The starting design is a 66-residue minibinder modelled against a DUF1801 domain-containing protein from Alphaproteobacteria. Its first helix lays aromatic side chains across the target's strands and neighbouring loops, while its second helix rests against a loop.

Target: MAANQPGDTVEQFRAGLDAATLAMIDALRAIVTTAYPGLEERIKWNAPSFAVAGDDRITLGIERKGGVRIVLHRGAAAKDVAGFAFEDVDGIAKWPAPDRGVATFRTLDAIESVWEGLTALCRRWIEVTQDAQD

Starting binder: KFKVDVDLDNITKDEYERVWFQAFNYLLDKVEDYGSPLAEYYYIKLAKVKSKKEFVEVLKSFLKAQ

Computed backbone of the complex, before any changes:
């Protein structure tokens, strides 16, 4: 039976995942919610996305060839990056723009190896992008 | 190949957000799965667009180049 993916709710999205992918997605979800408990989680762009006051800041994803990703951003709409500075002190993500970071994980062990650092990165990301108000 | 289902010359705010992320995810997959230099070039340009007009210009360029 073919199912539409992802689902309309986080639970429906989770139900469509194989066990390995589910474990990785749930690990990322746990990291983000621990980092900033007040985030609004919903499905956007086919994966869990986390928002502050309706503005998405962290969005997860499924890798086509296996694995998961986490994207740190300030929404799809372009924002002026002049003077925006953010330091990924542990080098966990790649930064194609100053305000867009991407980390990819192929295994649960890879996520666990950066658990504390990624939690701190997500926390700082939300704090910085909330304060910048650009 | 990546395809769009919207009128890029009259793109709405909601269509812009959806298509931007669709394109971003597609390009990222091509970079990570294949190491595609074309995809990497457009992935970076797309990440840095500053306006809806610039987004449309970058996306049209990518669609022609792919």
């Amino acid at each position: 039976m073919a199912a539409n993916q992802p689902g309309d709710t986080v639970e429906q999205f989770r139900a469509g995942l194989d066990a390995a992918t589910l474990a990785m997605i749930d690990a990322l979800r746990a990291i983000v919610t621990t980092a900033y408990p007040g985030l609004e989680e919903r499905i956007k762009w086919n994966a869990p996305s986390f928002a502050v006051a309706g503005d998405d800041r962290i969005t997860l994803g499924i890798e086509r060839k296996g694995g998961v990703r986490i994207v740190l951003h300030r929404g799809a709409a372009a924002k002026d990056v002049a003077g925006f500075a953010f330091e990924d002190v542990d080098g966990i993500a790649k930064w194609p723009a100053p305000d867009r970071g991407v980390a990819t994980f192929r295994t649960l062990d890879a996520i666990e190896s950066v658990w504390e650092g990624l939690t701190a990165l997500c926390r700082r990301w939300i704090e910085v992008t909330q304060d910048a108000q650009d | 190949k990546f395809k769009v289902d919207v009128d890029l010359d009259n793109i709405t705010k909601d269509e812009y957000e959806r298509v931007w992320f669709q394109a971003f995810n597609y390009l990222l997959d091509k970079v990570e799965d294949y190491g595609s230099p074309l995809a990497e070039y457009y992935y970076i340009k797309l990440a840095k667009v500053k306006s809806k007009k610039e987004f449309v210009e970058v996306l049209k360029s990518f669609l022609k180049a792919q």

On the first helix, binder Trp20, Phe21 and Phe24 cover a patch that includes target Trp45, Val71, Ala76 and Val102. Further along, binder Asp29, Glu32 and Asp33 face the mixed charges of target Glu63, Arg64, Lys65 and Arg69. All structures here are predicted, and every binding outcome is computed from them rather than measured. Each mutant is built on and compared with the current lead, initially the starting design.

Q: Binder Trp20 lies against target Ala76 and Arg100, binder Ala47 meets target Pro96 and Arg100, and binder Val49 grazes target Ala78. Is W20D+A47V+V49F predicted to be a better binder, a worse one, or equivalent?

A: Worse. The mutant has no reliable placement on the target. Losing the tryptophan's broad surface is a plausible cause, but the edits cannot be separated here.

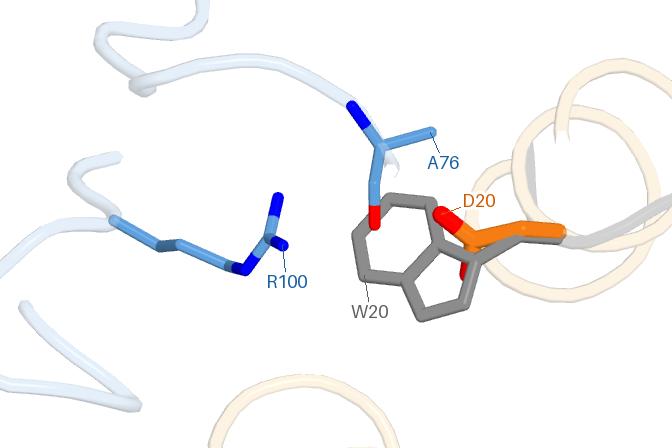
W20D laid onto the earlier pose, with the old side chain gray, the new one orange, and target Ala76 and Arg100 blue. These views use one predicted model apiece and draw its polar contacts as dashes; a bond that most other predictions lack is treated as absent in the text.

Q: Binder Phe21 touches target Trp45, His73 and Ala76. In the model, does F21W tighten or loosen the complex?

A: It tightens it. Trp21 keeps target Trp45 and His73, and trades Ala76 for the strand residues Thr59 and Val71. The larger ring probably fills this patch more fully. F21W joins the current lead.

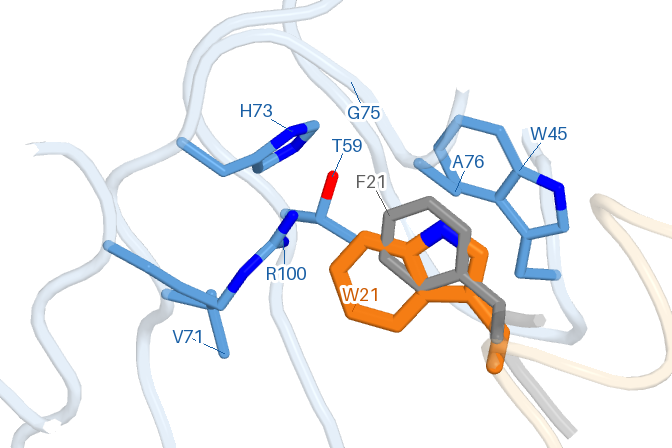
F21W among target Trp45, Thr59, Val71, His73 and Ala76.

Q: Binder Tyr16 rests on target Ala76 and Ala77, hydrogen bonding to the former's backbone. Is the predicted effect of Y16W on affinity enhancing, neutral or detrimental?

A: Neutral. Trp16 covers the same alanines, suggesting that either ring serves. The current lead keeps tyrosine.

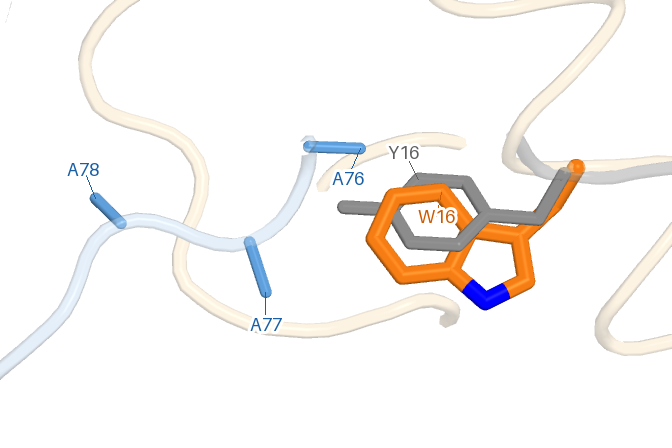
Y16W beside target Ala76, Ala77 and Ala78.

Q: Binder Asn25 hydrogen bonds to target Arg69. Does N25Q give a better, worse or equivalent predicted binder?

A: About equivalent, and it is not kept. Gln25 only brushes target Trp45 and Arg69, so the original hydrogen bond may contribute little.

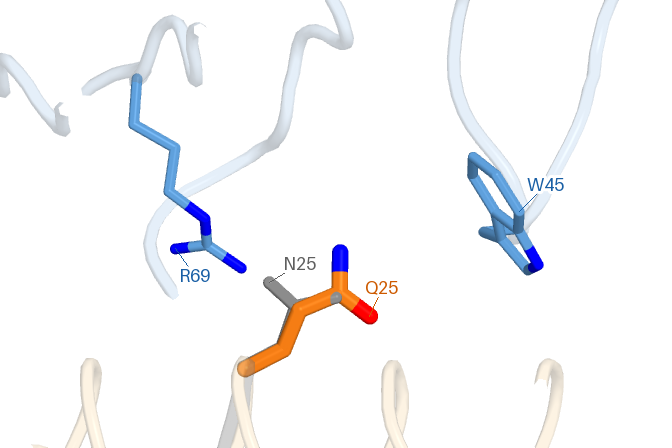
N25Q near target Trp45 and Arg69.

Q: Lys50, in a binder loop, just reaches target Ala78. Does K50M tighten or loosen the modelled complex?

A: Neither. Met50 settles against target Lys79 and Asp80, but a nonpolar chain seems to gain little from these charged neighbours. Lysine stays.

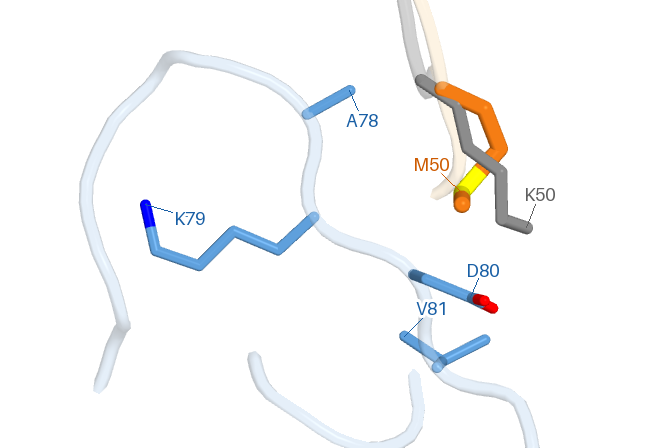
K50M alongside target Ala78, Lys79, Asp80 and Val81.

Q: Binder Glu17 skims target Trp45 and Ala76, binder Asn25 bonds to target Arg69, and binder Ala47 sits on target Pro96. How does E17W+N25W+A47Y affect computed affinity?

A: It is strongly detrimental, and no dependable binding arrangement emerges. Three bulky rings may crowd the interface, though none can be blamed individually.

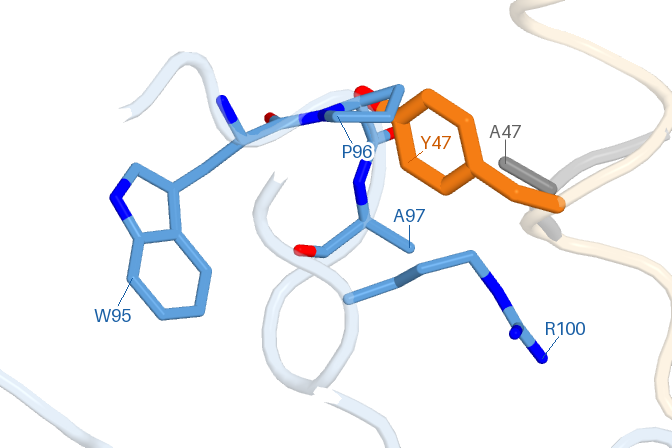
A47Y laid onto the earlier pose, with target Trp95, Pro96, Ala97 and Arg100.

Q: Binder Asp29 forms a salt bridge with target Arg69, binder Tyr43 leans on target Pro96, and binder Glu17 makes only glancing contact. Is E17F+D29N+Y43M expected to bind better, worse or equally?

A: Far worse. The model cannot place this mutant with confidence. Removing the charge at position 29 could contribute, but so could either accompanying edit.

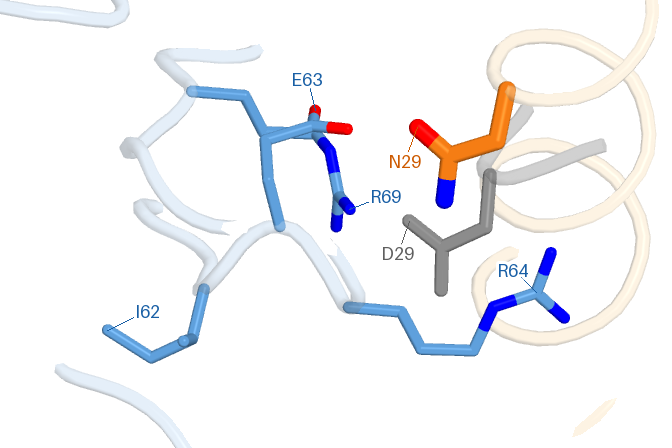
D29N with target Ile62, Glu63, Arg64 and Arg69.

Q: Binder Leu28 nestles against target Arg69 and Val102. Does L28Y make the predicted complex tighter or looser?

A: Looser. Tyr28 keeps both contacts and adds a hydrogen bond to target Thr104, so the contacts do not explain the decline. Leucine stays.

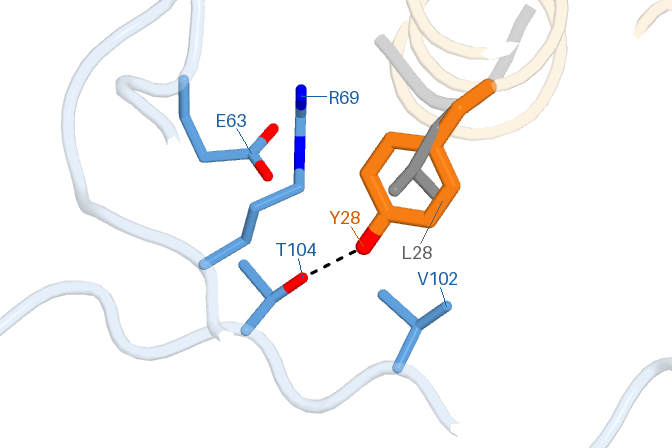
L28Y near target Glu63, Arg69, Val102 and Thr104.

Q: Binder Glu32 lies against target Thr104. Is E32N enhancing, neutral or detrimental for modelled affinity?

A: Enhancing. Asn32 hydrogen bonds to target Glu63 and Thr104 and makes a backbone hydrogen bond with target Arg106. A neutral amide can donate a hydrogen bond to a carboxylate that glutamate would repel, which likely explains the gain. E32N is carried forward.

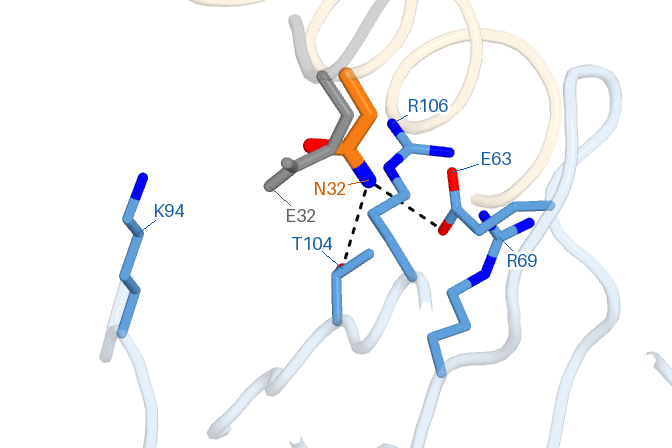
E32N with target Glu63, Thr104 and Arg106.

Q: Binder Asp29 also sits close to the negative target Glu63, while pairing with target Arg69. Is D29Y a better, worse or equivalent binder in the prediction?

A: Far worse. Tyr29 lies against target Arg64 and Lys65, and the salt bridge is gone. That attraction apparently outweighs any repulsion from the nearby acid.

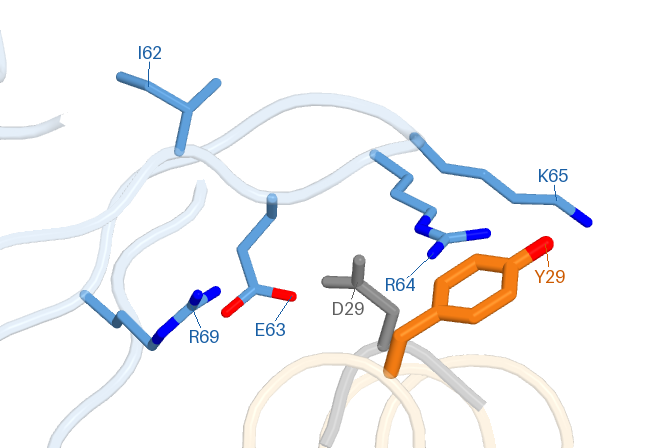
D29Y among target Glu63, Arg64, Lys65 and Arg69.

Q: In the current lead, binder Lys50 rests on target Ala78. Does K50R tighten or loosen the computed complex?

A: It tightens it. Arg50 forms a salt bridge with target Asp99 and a hydrogen bond to the backbone of target Lys79. Its forked, charged tip can bridge partners in a way that lysine and methionine apparently do not, even with target Arg74 and Arg100 nearby. K50R enters the current lead.

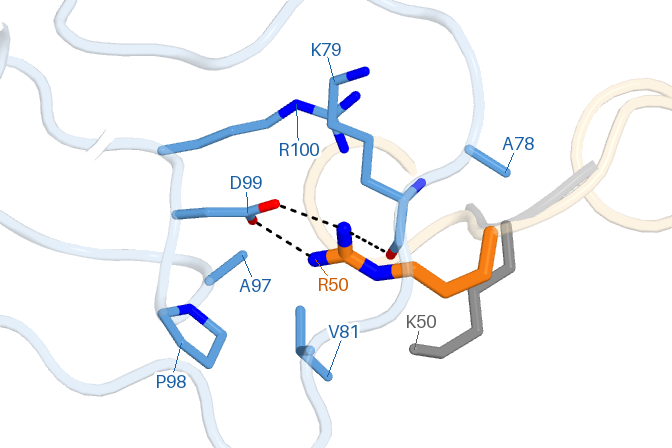
K50R with target Ala78, Lys79, Asp99 and Arg100.

Q: Binder Ala47 touches target Pro96 and makes a backbone hydrogen bond with target Arg100. What does A47V alone do to predicted affinity?

A: It is neutral, and alanine stays. Val47 preserves both interactions, so there seems to be room for a slightly larger nonpolar group. This points toward W20D or V49F as the trouble in the first mutant, although the background differs.

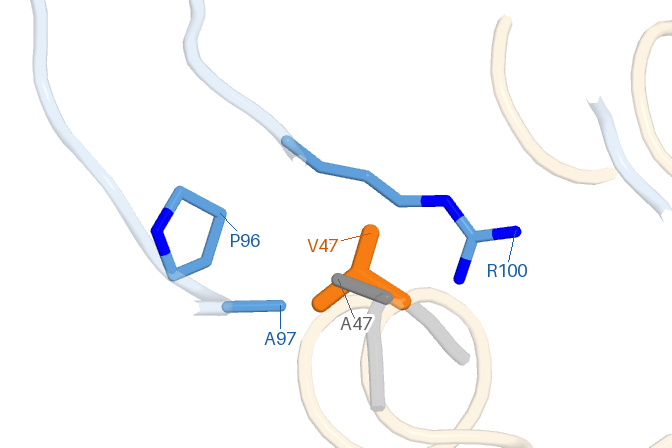
A47V beside target Pro96, Ala97 and Arg100.

Q: Binder Lys48 contacts target Ala97. Does the model rate K48I a better, worse or equivalent binder?

A: Worse. Ile48 still meets target Ala97. Elsewhere, binder Arg50 gains contact with target Ala78 and binder Asp29 loses contact with target Arg64. The position may prefer a flexible, polar side chain, but the contacts give no clear answer.

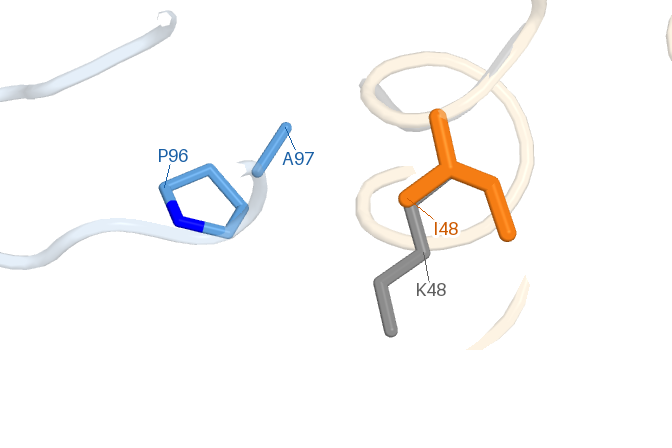
K48I next to target Pro96 and Ala97.

Q: Binder Lys30 has no consistent partner, binder Lys48 touches target Ala97, and binder Val49 grazes target Arg100. Does K30E+K48Q+V49S tighten or loosen the modelled complex?

A: It tightens it. Glu30 forms a salt bridge with target Arg64, as binder Asp33 now does too. Gln48 hydrogen bonds to the backbone of target Pro96, and Ser49 makes a backbone hydrogen bond with target Arg100. Charge matching and polar contacts may both help, so the credit belongs to the set. All three edits are kept.

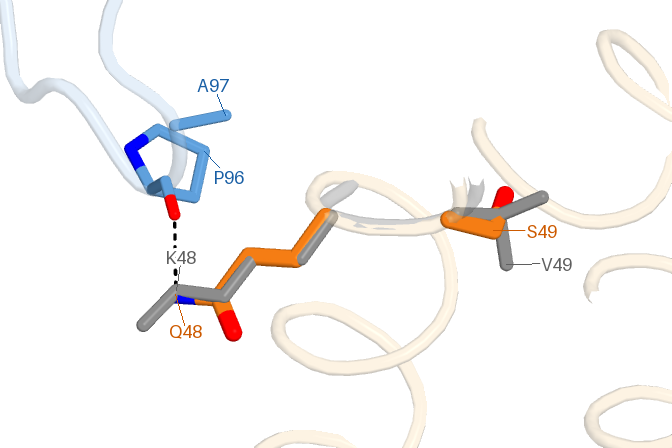
K48Q+V49S near target Pro96 and Ala97.

Q: Binder Ala47 still sits on target Pro96, with its backbone bond to target Arg100. Is A47D predicted to be enhancing, neutral or detrimental?

A: Detrimental. Asp47 adds a salt bridge with target Arg100, but binder Gln48 and Ser49 lose their hydrogen bonds to the target. The new pairing probably fails to repay that disruption and the cost of stripping water from a charge.

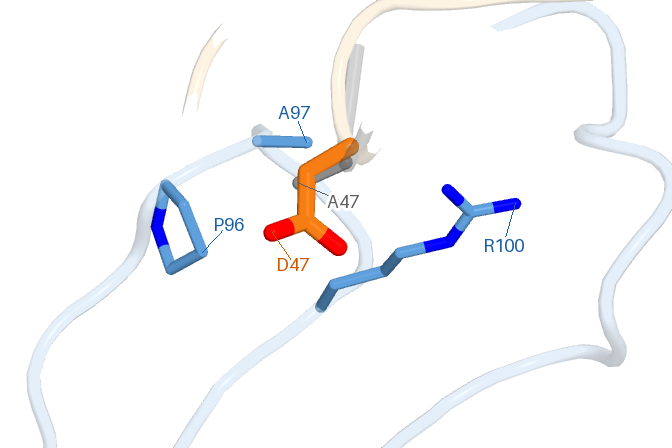
A47D with target Pro96, Ala97 and Arg100.

Q: Binder Asp29 now bonds to the backbone of target Arg64 as well as pairing with target Arg69. Is predicted binding better, worse or equivalent with D29P?

A: Far worse. Pro29 touches target Arg64 but makes neither polar interaction. Binder Asn32 also loses its bond to target Glu63, and binder Asp33 its bridge to target Arg64, despite some new contacts elsewhere. As with tyrosine, the missing carboxylate likely matters, and proline may also distort the helix.

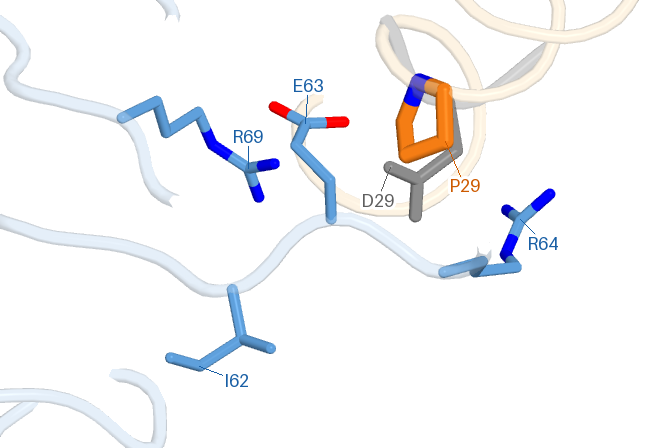
D29P beside target Ile62, Glu63, Arg64 and Arg69.

Q: Binder Trp20 covers target Ala76 and Arg100, binder Asp29 engages target Arg64 and Arg69, and binder Leu46 brushes target Arg100. Does W20R+D29Y+L46E tighten or loosen the complex in the model?

A: It loosens it. Glu46 pairs with target Arg100, but Arg20 puts a like charge beside it, and binder Ala47 and Ser49 lose their backbone bonds to it. Tyr29 hydrogen bonds to the backbone of target Ile62 but cannot form a salt bridge. Lost packing and lost charge pairing could both contribute.

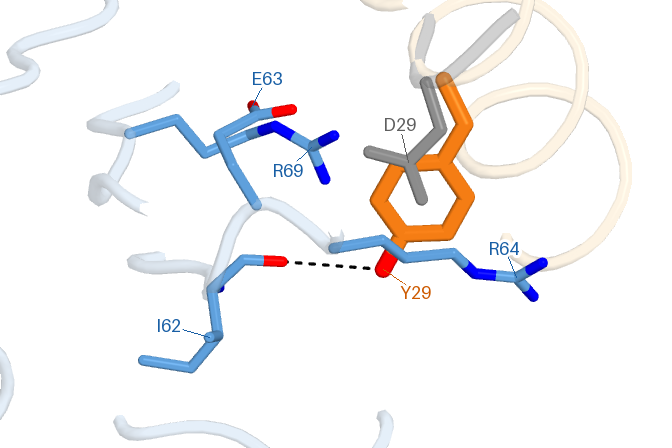
D29Y with target Ile62, Glu63, Arg64 and Arg69.

The best design overall carries F21W+K30E+E32N+K48Q+V49S+K50R. It has a confidently modelled interface and is predicted to bind far better than the start.

Final binder: KFKVDVDLDNITKDEYERVWWQAFNYLLDEVNDYGSPLAEYYYIKLAQSRSKKEFVEVLKSFLKAQ

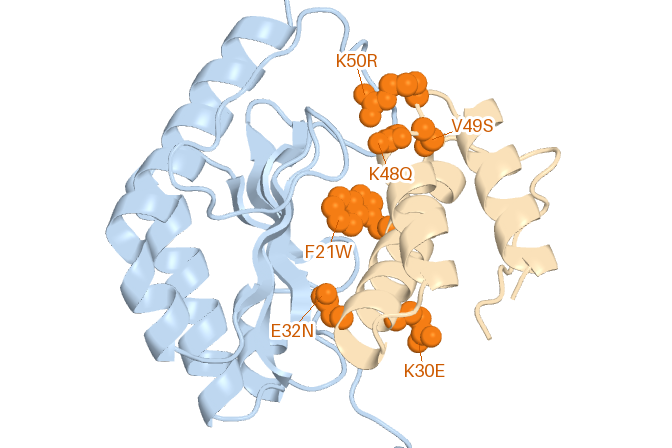
The whole final complex, with the target pale blue, the binder pale orange, and side chains that differ from the start as orange spheres.

For this target, the predictions favor an aromatic core flanked by well-matched polar groups. Binder Trp21 reaches the patch around target Trp45 and Val71, accompanied by binder Trp20 and Phe24, neither of which is tested alone. Position 16 accepts tyrosine or tryptophan, while position 28 prefers leucine to tyrosine.

On one flank, the model favors binder Asp29 facing target Arg69 and a neutral amide at 32 facing target Glu63. On the other, it favors a small nonpolar residue at 47 and an arginine at 50 that reaches target Asp99. Binder Glu30, Gln48 and Ser49 help as a group. The predictions argue most strongly against giving up Asp29, and also against aspartate at 47, isoleucine at 48, and combinations that put a charge at 20 or add several bulky rings at once.